Interviewer: The target is methyltransferase type 11 from Ferroglobus.

Target sequence: MFFSEVYESWREIQYEKYEEILKRIEANGLSLGKFVLDLGSASGFLYDFLAERAAEVEIVALDVDKKSLMKNSSDHRVIADGDNLPFKKSVFDSLFCVDVAHLLDYLEFDCIKKEGTIVLALPARHKNVFEEILKNKRNCELVEKFVVNGREKELVALLKKL

Starting minibinder: NKLKNAEDIKEFLKNIQKILKKILKKGGGLNEEERKKIEKVLKAIAEVLENVDDEDLLEKAKLILYYIKTQLGDVFDEIPDDFQDDPSYILR

Predicted starting complex, target first:
Amino acid sequence: MFFSEVYESWREIQYEKYEEILKRIEANGLSLGKFVLDLGSASGFLYDFLAERAAEVEIVALDVDKKSLMKNSSDHRVIADGDNLPFKKSVFDSLFCVDVAHLLDYLEFDCIKKEGTIVLALPARHKNVFEEILKNKRNCELVEKFVVNGREKELVALLKKL
Amino acid sequence: NKLKNAEDIKEFLKNIQKILKKILKKGGGLNEEERKKIEKVLKAIAEVLENVDDEDLLEKAKLILYYIKTQLGDVFDEIPDDFQDDPSYILR
Repeated sequence: MFFSEVYESWREIQYEKYEEILKRIEANGLSLGKFVLDLGSASGFLYDFLAERAAEVEIVALDVDKKSLMKNSSDHRVIADGDNLPFKKSVFDSLFCVDVAHLLDYLEFDCIKKEGTIVLALPARHKNVFEEILKNKRNCELVEKFVVNGREKELVALLKKL
Repeated sequence: NKLKNAEDIKEFLKNIQKILKKILKKGGGLNEEERKKIEKVLKAIAEVLENVDDEDLLEKAKLILYYIKTQLGDVFDEIPDDFQDDPSYILR
């Protein structure tokens, strides 16, 4: 009872965050394309969100935690370290890097196609990491920065791969 | 300090349990709703600690912290910052 009720509250907050992010992607004339990388996907809130909206995308769910991936509904689940992505260059049309970048040492976007959409989101308490990433990513154009409100204030950046 | 293994997660939960029990003993400044929420969390923690082989231990710990943060804001200020991060599954 307790855990199921709290989980649904958490799920609702995650869905509100993704809904705002998707609206901003569309408002900026960006798109997810067909192939989406969900970096640090856990049990797959992004997959569930997009599936409920009948989005026609292929999501690769990447996480180091096998247990979480076994609960993920994506057909394409990869157990891997986000600091050493096992993908060729220019494979994905978009990347979601949500609530994970503060735990990575070597975040890189080589596997994202030119003109691909990149979503970077971190809690505001990790603002220094968020800004450091934006400052150092010279292979990306910053399209918009905004704030979403959920369990806590989150900073979001939409980037376009150059 | 991240919550990387079962021992660290159990220590985290025991520390939360200790804090909440102290708050209940003081009694002052708690309304009935807040008291019920604290008792609900204590019950949830006890259930988790009784099931030492729980495969969802980390997820349950995160749900407990989330509940405290969103429903018991003043209590959350007494929780050490180390335990407030949402651990990344990528770094395991």

Designer: All structures and binding effects here are predictions from evaluating modelled interfaces, not measurements.

Interviewer: What does Tyr67Met + Tyr89Leu do to the binder?

Designer: It is predicted to be neutral. Methionine, in the binder's third helix, covers the target's Phe2 and Val6 as tyrosine does. Position 89, in the fifth helix, trades faint contacts for a brush with the target's Arg151. The pose shifts, but the starting design remains our reference, the best so far.

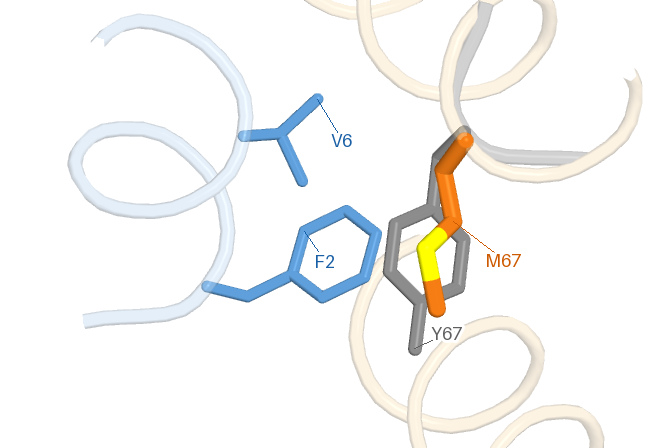
Tyr67Met beside the target's Phe2 and Val6, with the old side chain gray, the new one orange and target residues blue. Each close-up shows one of several predicted models, with close polar atoms joined by dashes; the description keeps to bonds found in a majority of the models.

Interviewer: And Lys2Arg + Tyr66Phe + Tyr89Gln?

Designer: Computed binding holds about level. Phe66 keeps tyrosine's contacts with the target's Val6, Trp10 and Arg151 and adds Ser9 and Ile13. Neither Arg2 nor Gln89 engages the target steadily, and the binder's Gln84 loses its backbone hydrogen bond to the target's Arg125. Gains and losses may cancel.

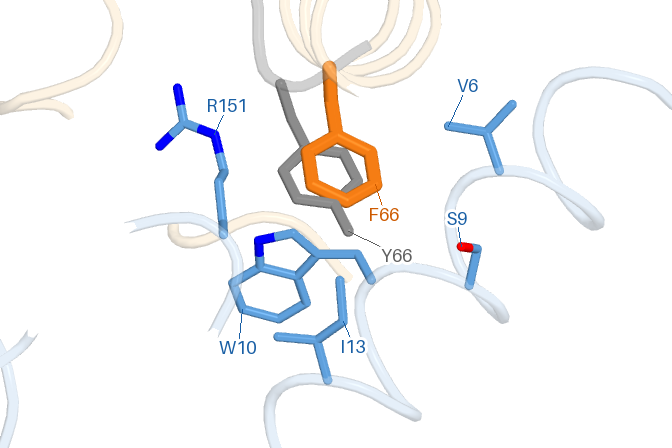
Tyr66Phe with the target's Val6, Ser9, Trp10, Ile13 and Arg151.

Interviewer: What about Ala44Leu, in the second helix?

Designer: Computed binding goes down sharply, and no reliable pose emerges. The alanine sits against the target's Phe2 and Phe3, probably too snugly to leave room for leucine.

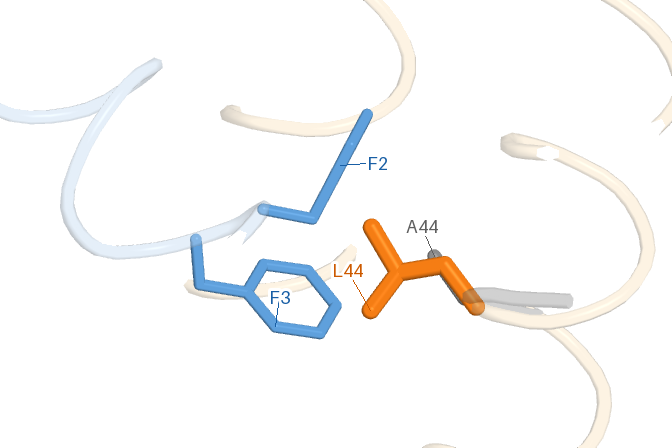
Ala44Leu laid onto the earlier design's pose, by the target's Phe2 and Phe3.

Interviewer: How does Lys40Glu + Lys69Gln + Tyr89Gln fare?

Designer: This mutant is predicted to be neutral. Lys69 pairs with the target's Glu152 but lies near its positive Arg125 and Arg151; glutamine gives up both attraction and repulsion and hydrogen-bonds to Arg151. Gln89 meets the target's Leu103, while Glu40 mostly loses the target's Phe2. Elsewhere, one hydrogen bond forms and another breaks. The reference stays.

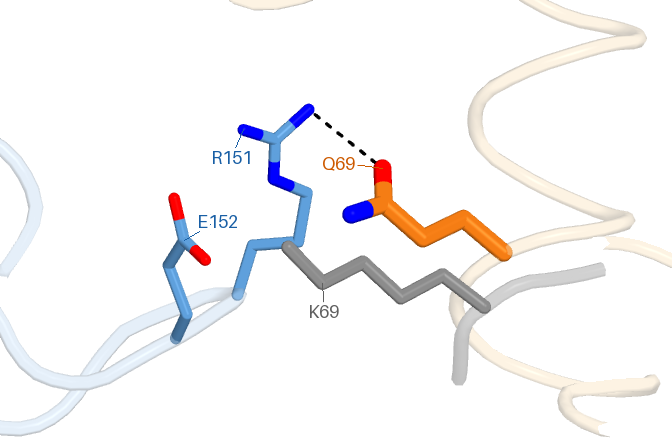
Lys69Gln near the target's Arg151 and Glu152.

Interviewer: And Tyr66Phe + Thr70Gln + Ser88Asp?

Designer: Computed binding goes up, making this the reference. Phe66 keeps tyrosine's partners. Thr70 and Ser88 have no steady contacts, whereas Gln70 hydrogen-bonds to the backbone of the target's Arg151 and Asp88 grazes that residue. In the shifted pose, the binder's Leu91 also bonds to Arg151 through its backbone, while Gln84 loses the target's Arg125. Anchoring Arg151 plausibly helps, but no single replacement can take the credit.

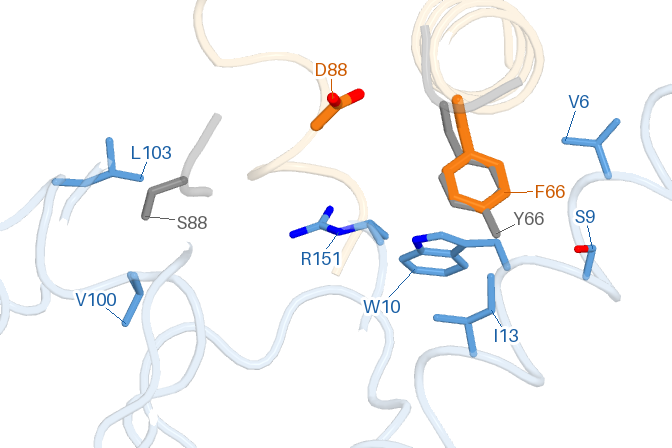
Tyr66Phe + Ser88Asp amid target residues including Val6, Trp10, Leu103 and Arg151.

Interviewer: From there, what does Lys60Glu + Tyr89Asp do?

Designer: It is predicted to be strongly deleterious, leaving no dependable pose. Lys60, in the third helix, rests against the target's Phe3, while Tyr89 has no steady partner. A shorter, negative side chain may suit that aromatic ring poorly, though either replacement could be responsible.

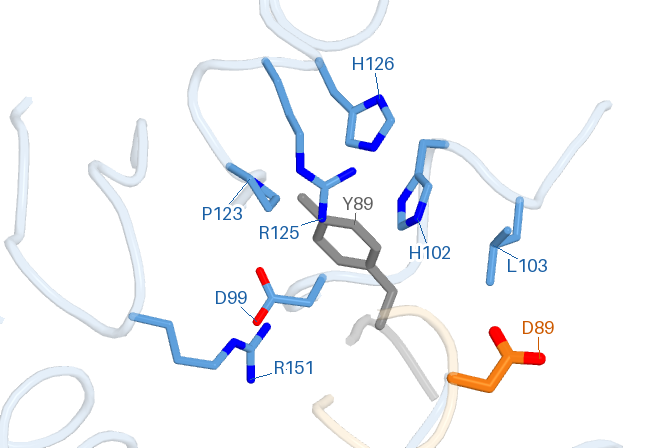
Tyr89Asp near target residues including Asp99, His102, Leu103 and Arg125.

Interviewer: What about Lys60Leu alone?

Designer: Computed binding goes down a long way. Leucine still touches the target's Phe3, but the binder's Gln70 loses its hydrogen bond to the target's Arg151. Hydrophobic contact seems insufficient here; lysine's reach or positive charge may matter.

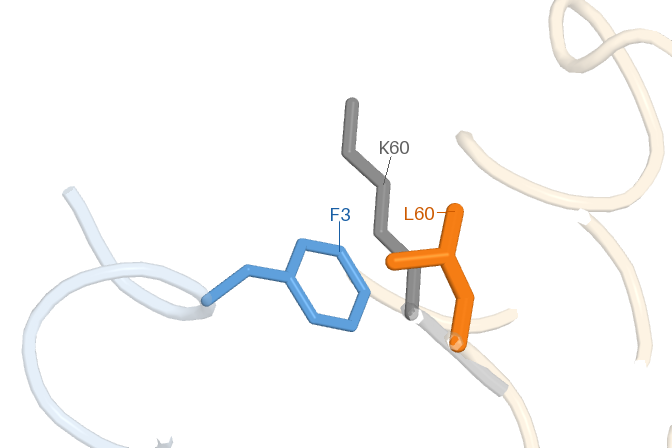
Lys60Leu against the target's Phe3.

Interviewer: And Lys69Gln + Pro87Val?

Designer: The pair is predicted to be beneficial and becomes the reference. Gln69 swaps the salt bridge to the target's Glu152 for a hydrogen bond and removes a positive charge near the target's Arg125. Position 87 has no steady contact either way. The binder's Glu55, Phe66 and Arg92 gain contacts with the target's Lys67, Ser9 and Leu103, respectively. Relieved repulsion may contribute, but Lys69Gln also appears in an earlier neutral mutant, so context or the valine could matter.

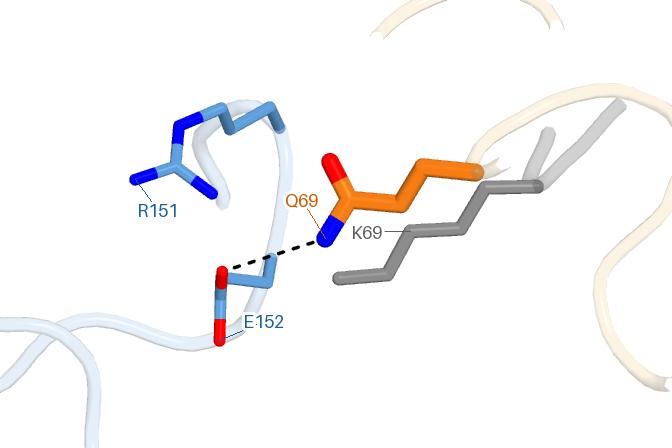
Lys69Gln beside the target's Arg151 and Glu152.

Interviewer: How does Lys60Arg compare?

Designer: Computed binding is essentially unchanged, so lysine stays. Arginine keeps the contact with the target's Phe3, and the binder's Glu59 picks up the target's Lys71. That fits a preference for a long, positive side chain beside the ring.

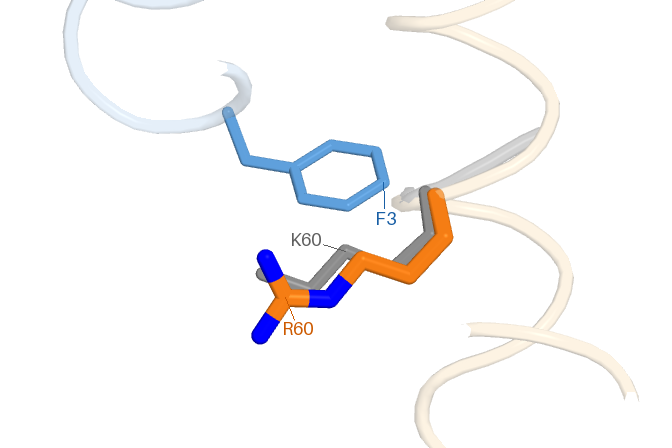
Lys60Arg next to the target's Phe3.

Interviewer: And Lys40Gln?

Designer: It is predicted to be neutral and is not kept. Glutamine lies against the target's Phe2 as lysine does, so this contact apparently needs no charge.

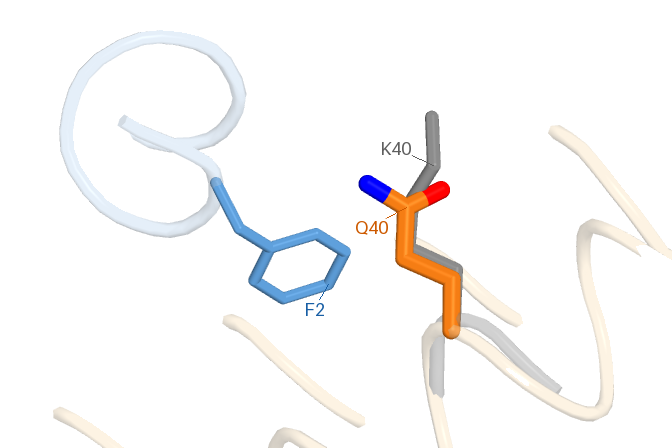
Lys40Gln next to the target's Phe2.

Interviewer: What happens with Asp54Phe + Glu59Tyr + Phe66Trp?

Designer: Computed binding goes down steeply. Phe54, like the aspartate, only skims the target's Lys67. Tyr59 makes fuller contact with the target's Tyr7 and Lys71, and Trp66 keeps phenylalanine's partners. The contacts don't explain the drop, though removing acids near target lysines or crowding position 66 might.

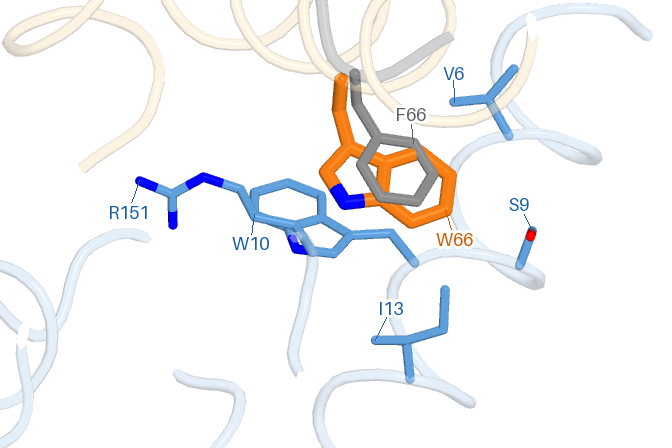
Phe66Trp with the target's Val6, Ser9, Trp10, Ile13 and Arg151.

Interviewer: And Ala44Ser + Phe66Trp?

Designer: That is predicted to be deleterious. Ser44 keeps the target's Phe2 but loses Phe3, and Trp66 loses the target's Ile13. The binder's Glu55 also leaves the target's Lys67, and new contacts at the binder's N-terminus don't compensate. A hydroxyl among aromatic rings or an oversized tryptophan could be the cause.

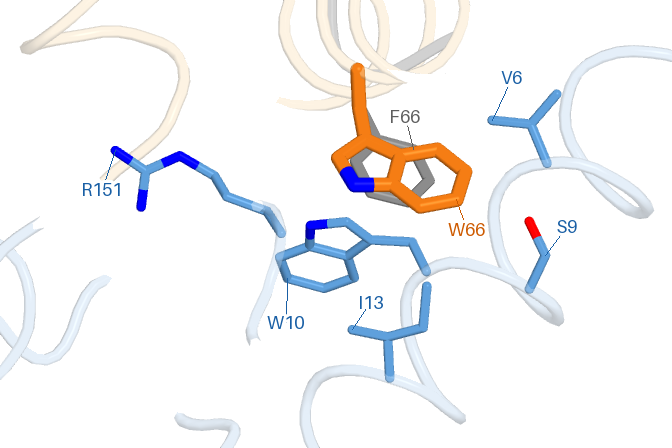
Phe66Trp among the target's Val6, Ser9, Trp10, Ile13 and Arg151.

Interviewer: What does Tyr67Arg do?

Designer: Computed binding goes down. Arginine still reaches the target's Phe2 and Val6, but the binder's Lys40 loses Phe2. A full charge probably sits badly on this hydrophobic patch.

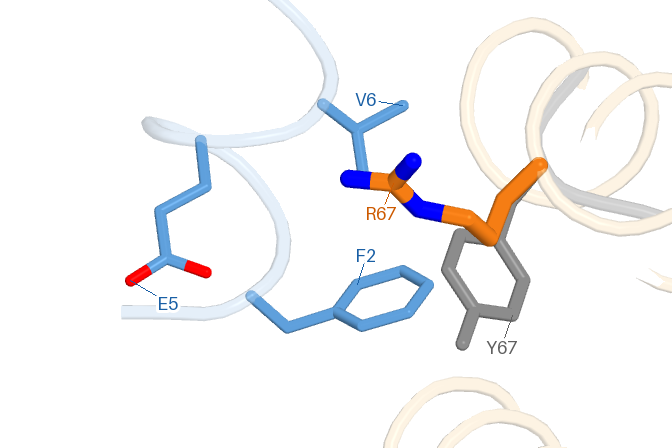
Tyr67Arg near the target's Phe2, Glu5 and Val6.

Interviewer: And Leu91Phe + Arg92Thr, at the binder's C-terminus?

Designer: The effect is predicted to be severely deleterious. Leu91 holds the target's Arg151 through side-chain contact and a backbone hydrogen bond, while Arg92 forms a salt bridge with the target's Asp63 and touches its Leu103. All of that disappears, leaving glancing contacts elsewhere. This end looks like an anchor, though the two replacements' effects can't be separated.

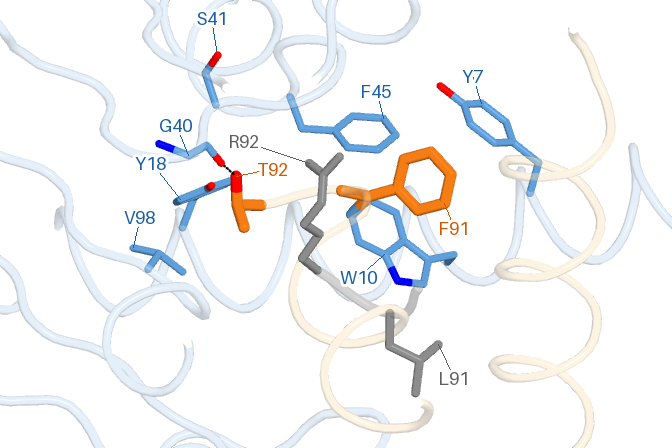
Leu91Phe + Arg92Thr, with the old binder laid onto the new pose, near target residues including Tyr7, Trp10 and Gly40.

Interviewer: What about Tyr67His?

Designer: Computed binding goes up, and this becomes the reference. Histidine retains the target's Phe2 and Val6, and the binder's Tyr89 gains the target's Leu103. A smaller, largely uncharged ring may let the binder settle better, although the local contacts don't show why.

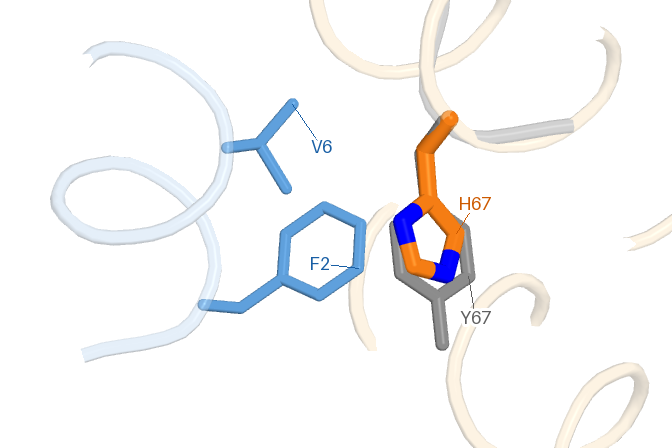
Tyr67His against the target's Phe2 and Val6.

Interviewer: And Asp88Ser?

Designer: Restoring serine is predicted to be deleterious. In the reference, Asp88 forms a salt bridge with the target's Arg125, hydrogen-bonds to its His126 and touches its His102. Serine only brushes them. This lone replacement suggests that the carboxylate contributes, so aspartate stays.

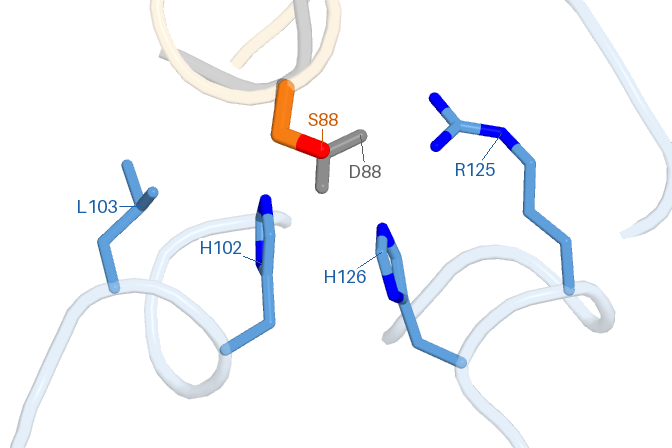
Asp88Ser with the target's His102, Leu103, Arg125 and His126.

Interviewer: Which design comes out best overall?

Designer: The one carrying Tyr66Phe + Tyr67His + Lys69Gln + Thr70Gln + Pro87Val + Ser88Asp. Its predicted binding is far better than the starting design's, and its interface is modelled with confidence.

Its sequence: NKLKNAEDIKEFLKNIQKILKKILKKGGGLNEEERKKIEKVLKAIAEVLENVDDEDLLEKAKLILFHIQQQLGDVFDEIPDDFQDDVDYILR

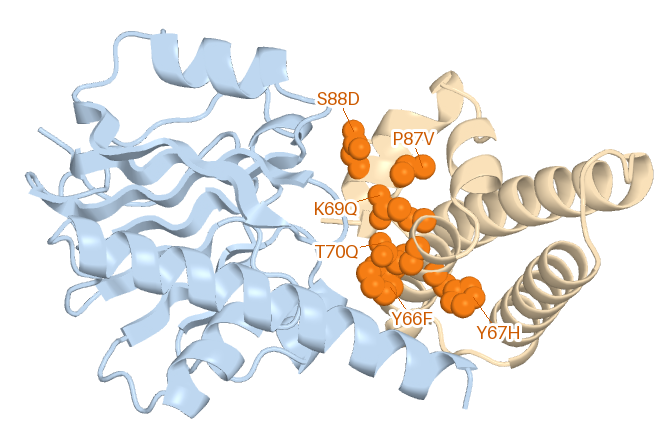
The final complex, with the target pale blue, the binder pale orange and side chains that differ from the start as orange spheres.

Interviewer: So what does this target want from a binder?

Designer: The predictions favor close coverage of the target's Phe2, Phe3, Val6 and Trp10. On the binder, that means a small alanine at 44, lysine or arginine at 60, phenylalanine at 66 and histidine at 67, supported by the hydrophobic Val48, Leu63 and Ile64. Position 40 accepts lysine or glutamine.

Around the target's Arg125, Arg151 and Glu152, they favor uncharged hydrogen-bonding glutamines at binder positions 69 and 70 and aspartate at 88. The binder's Leu91 and Arg92 are best retained, holding the target's Arg151 and Asp63.

They disfavor leucine at binder positions 44 or 60, arginine at 67 and serine at 88. Tryptophan at 66 is suspect, but appears only alongside other replacements.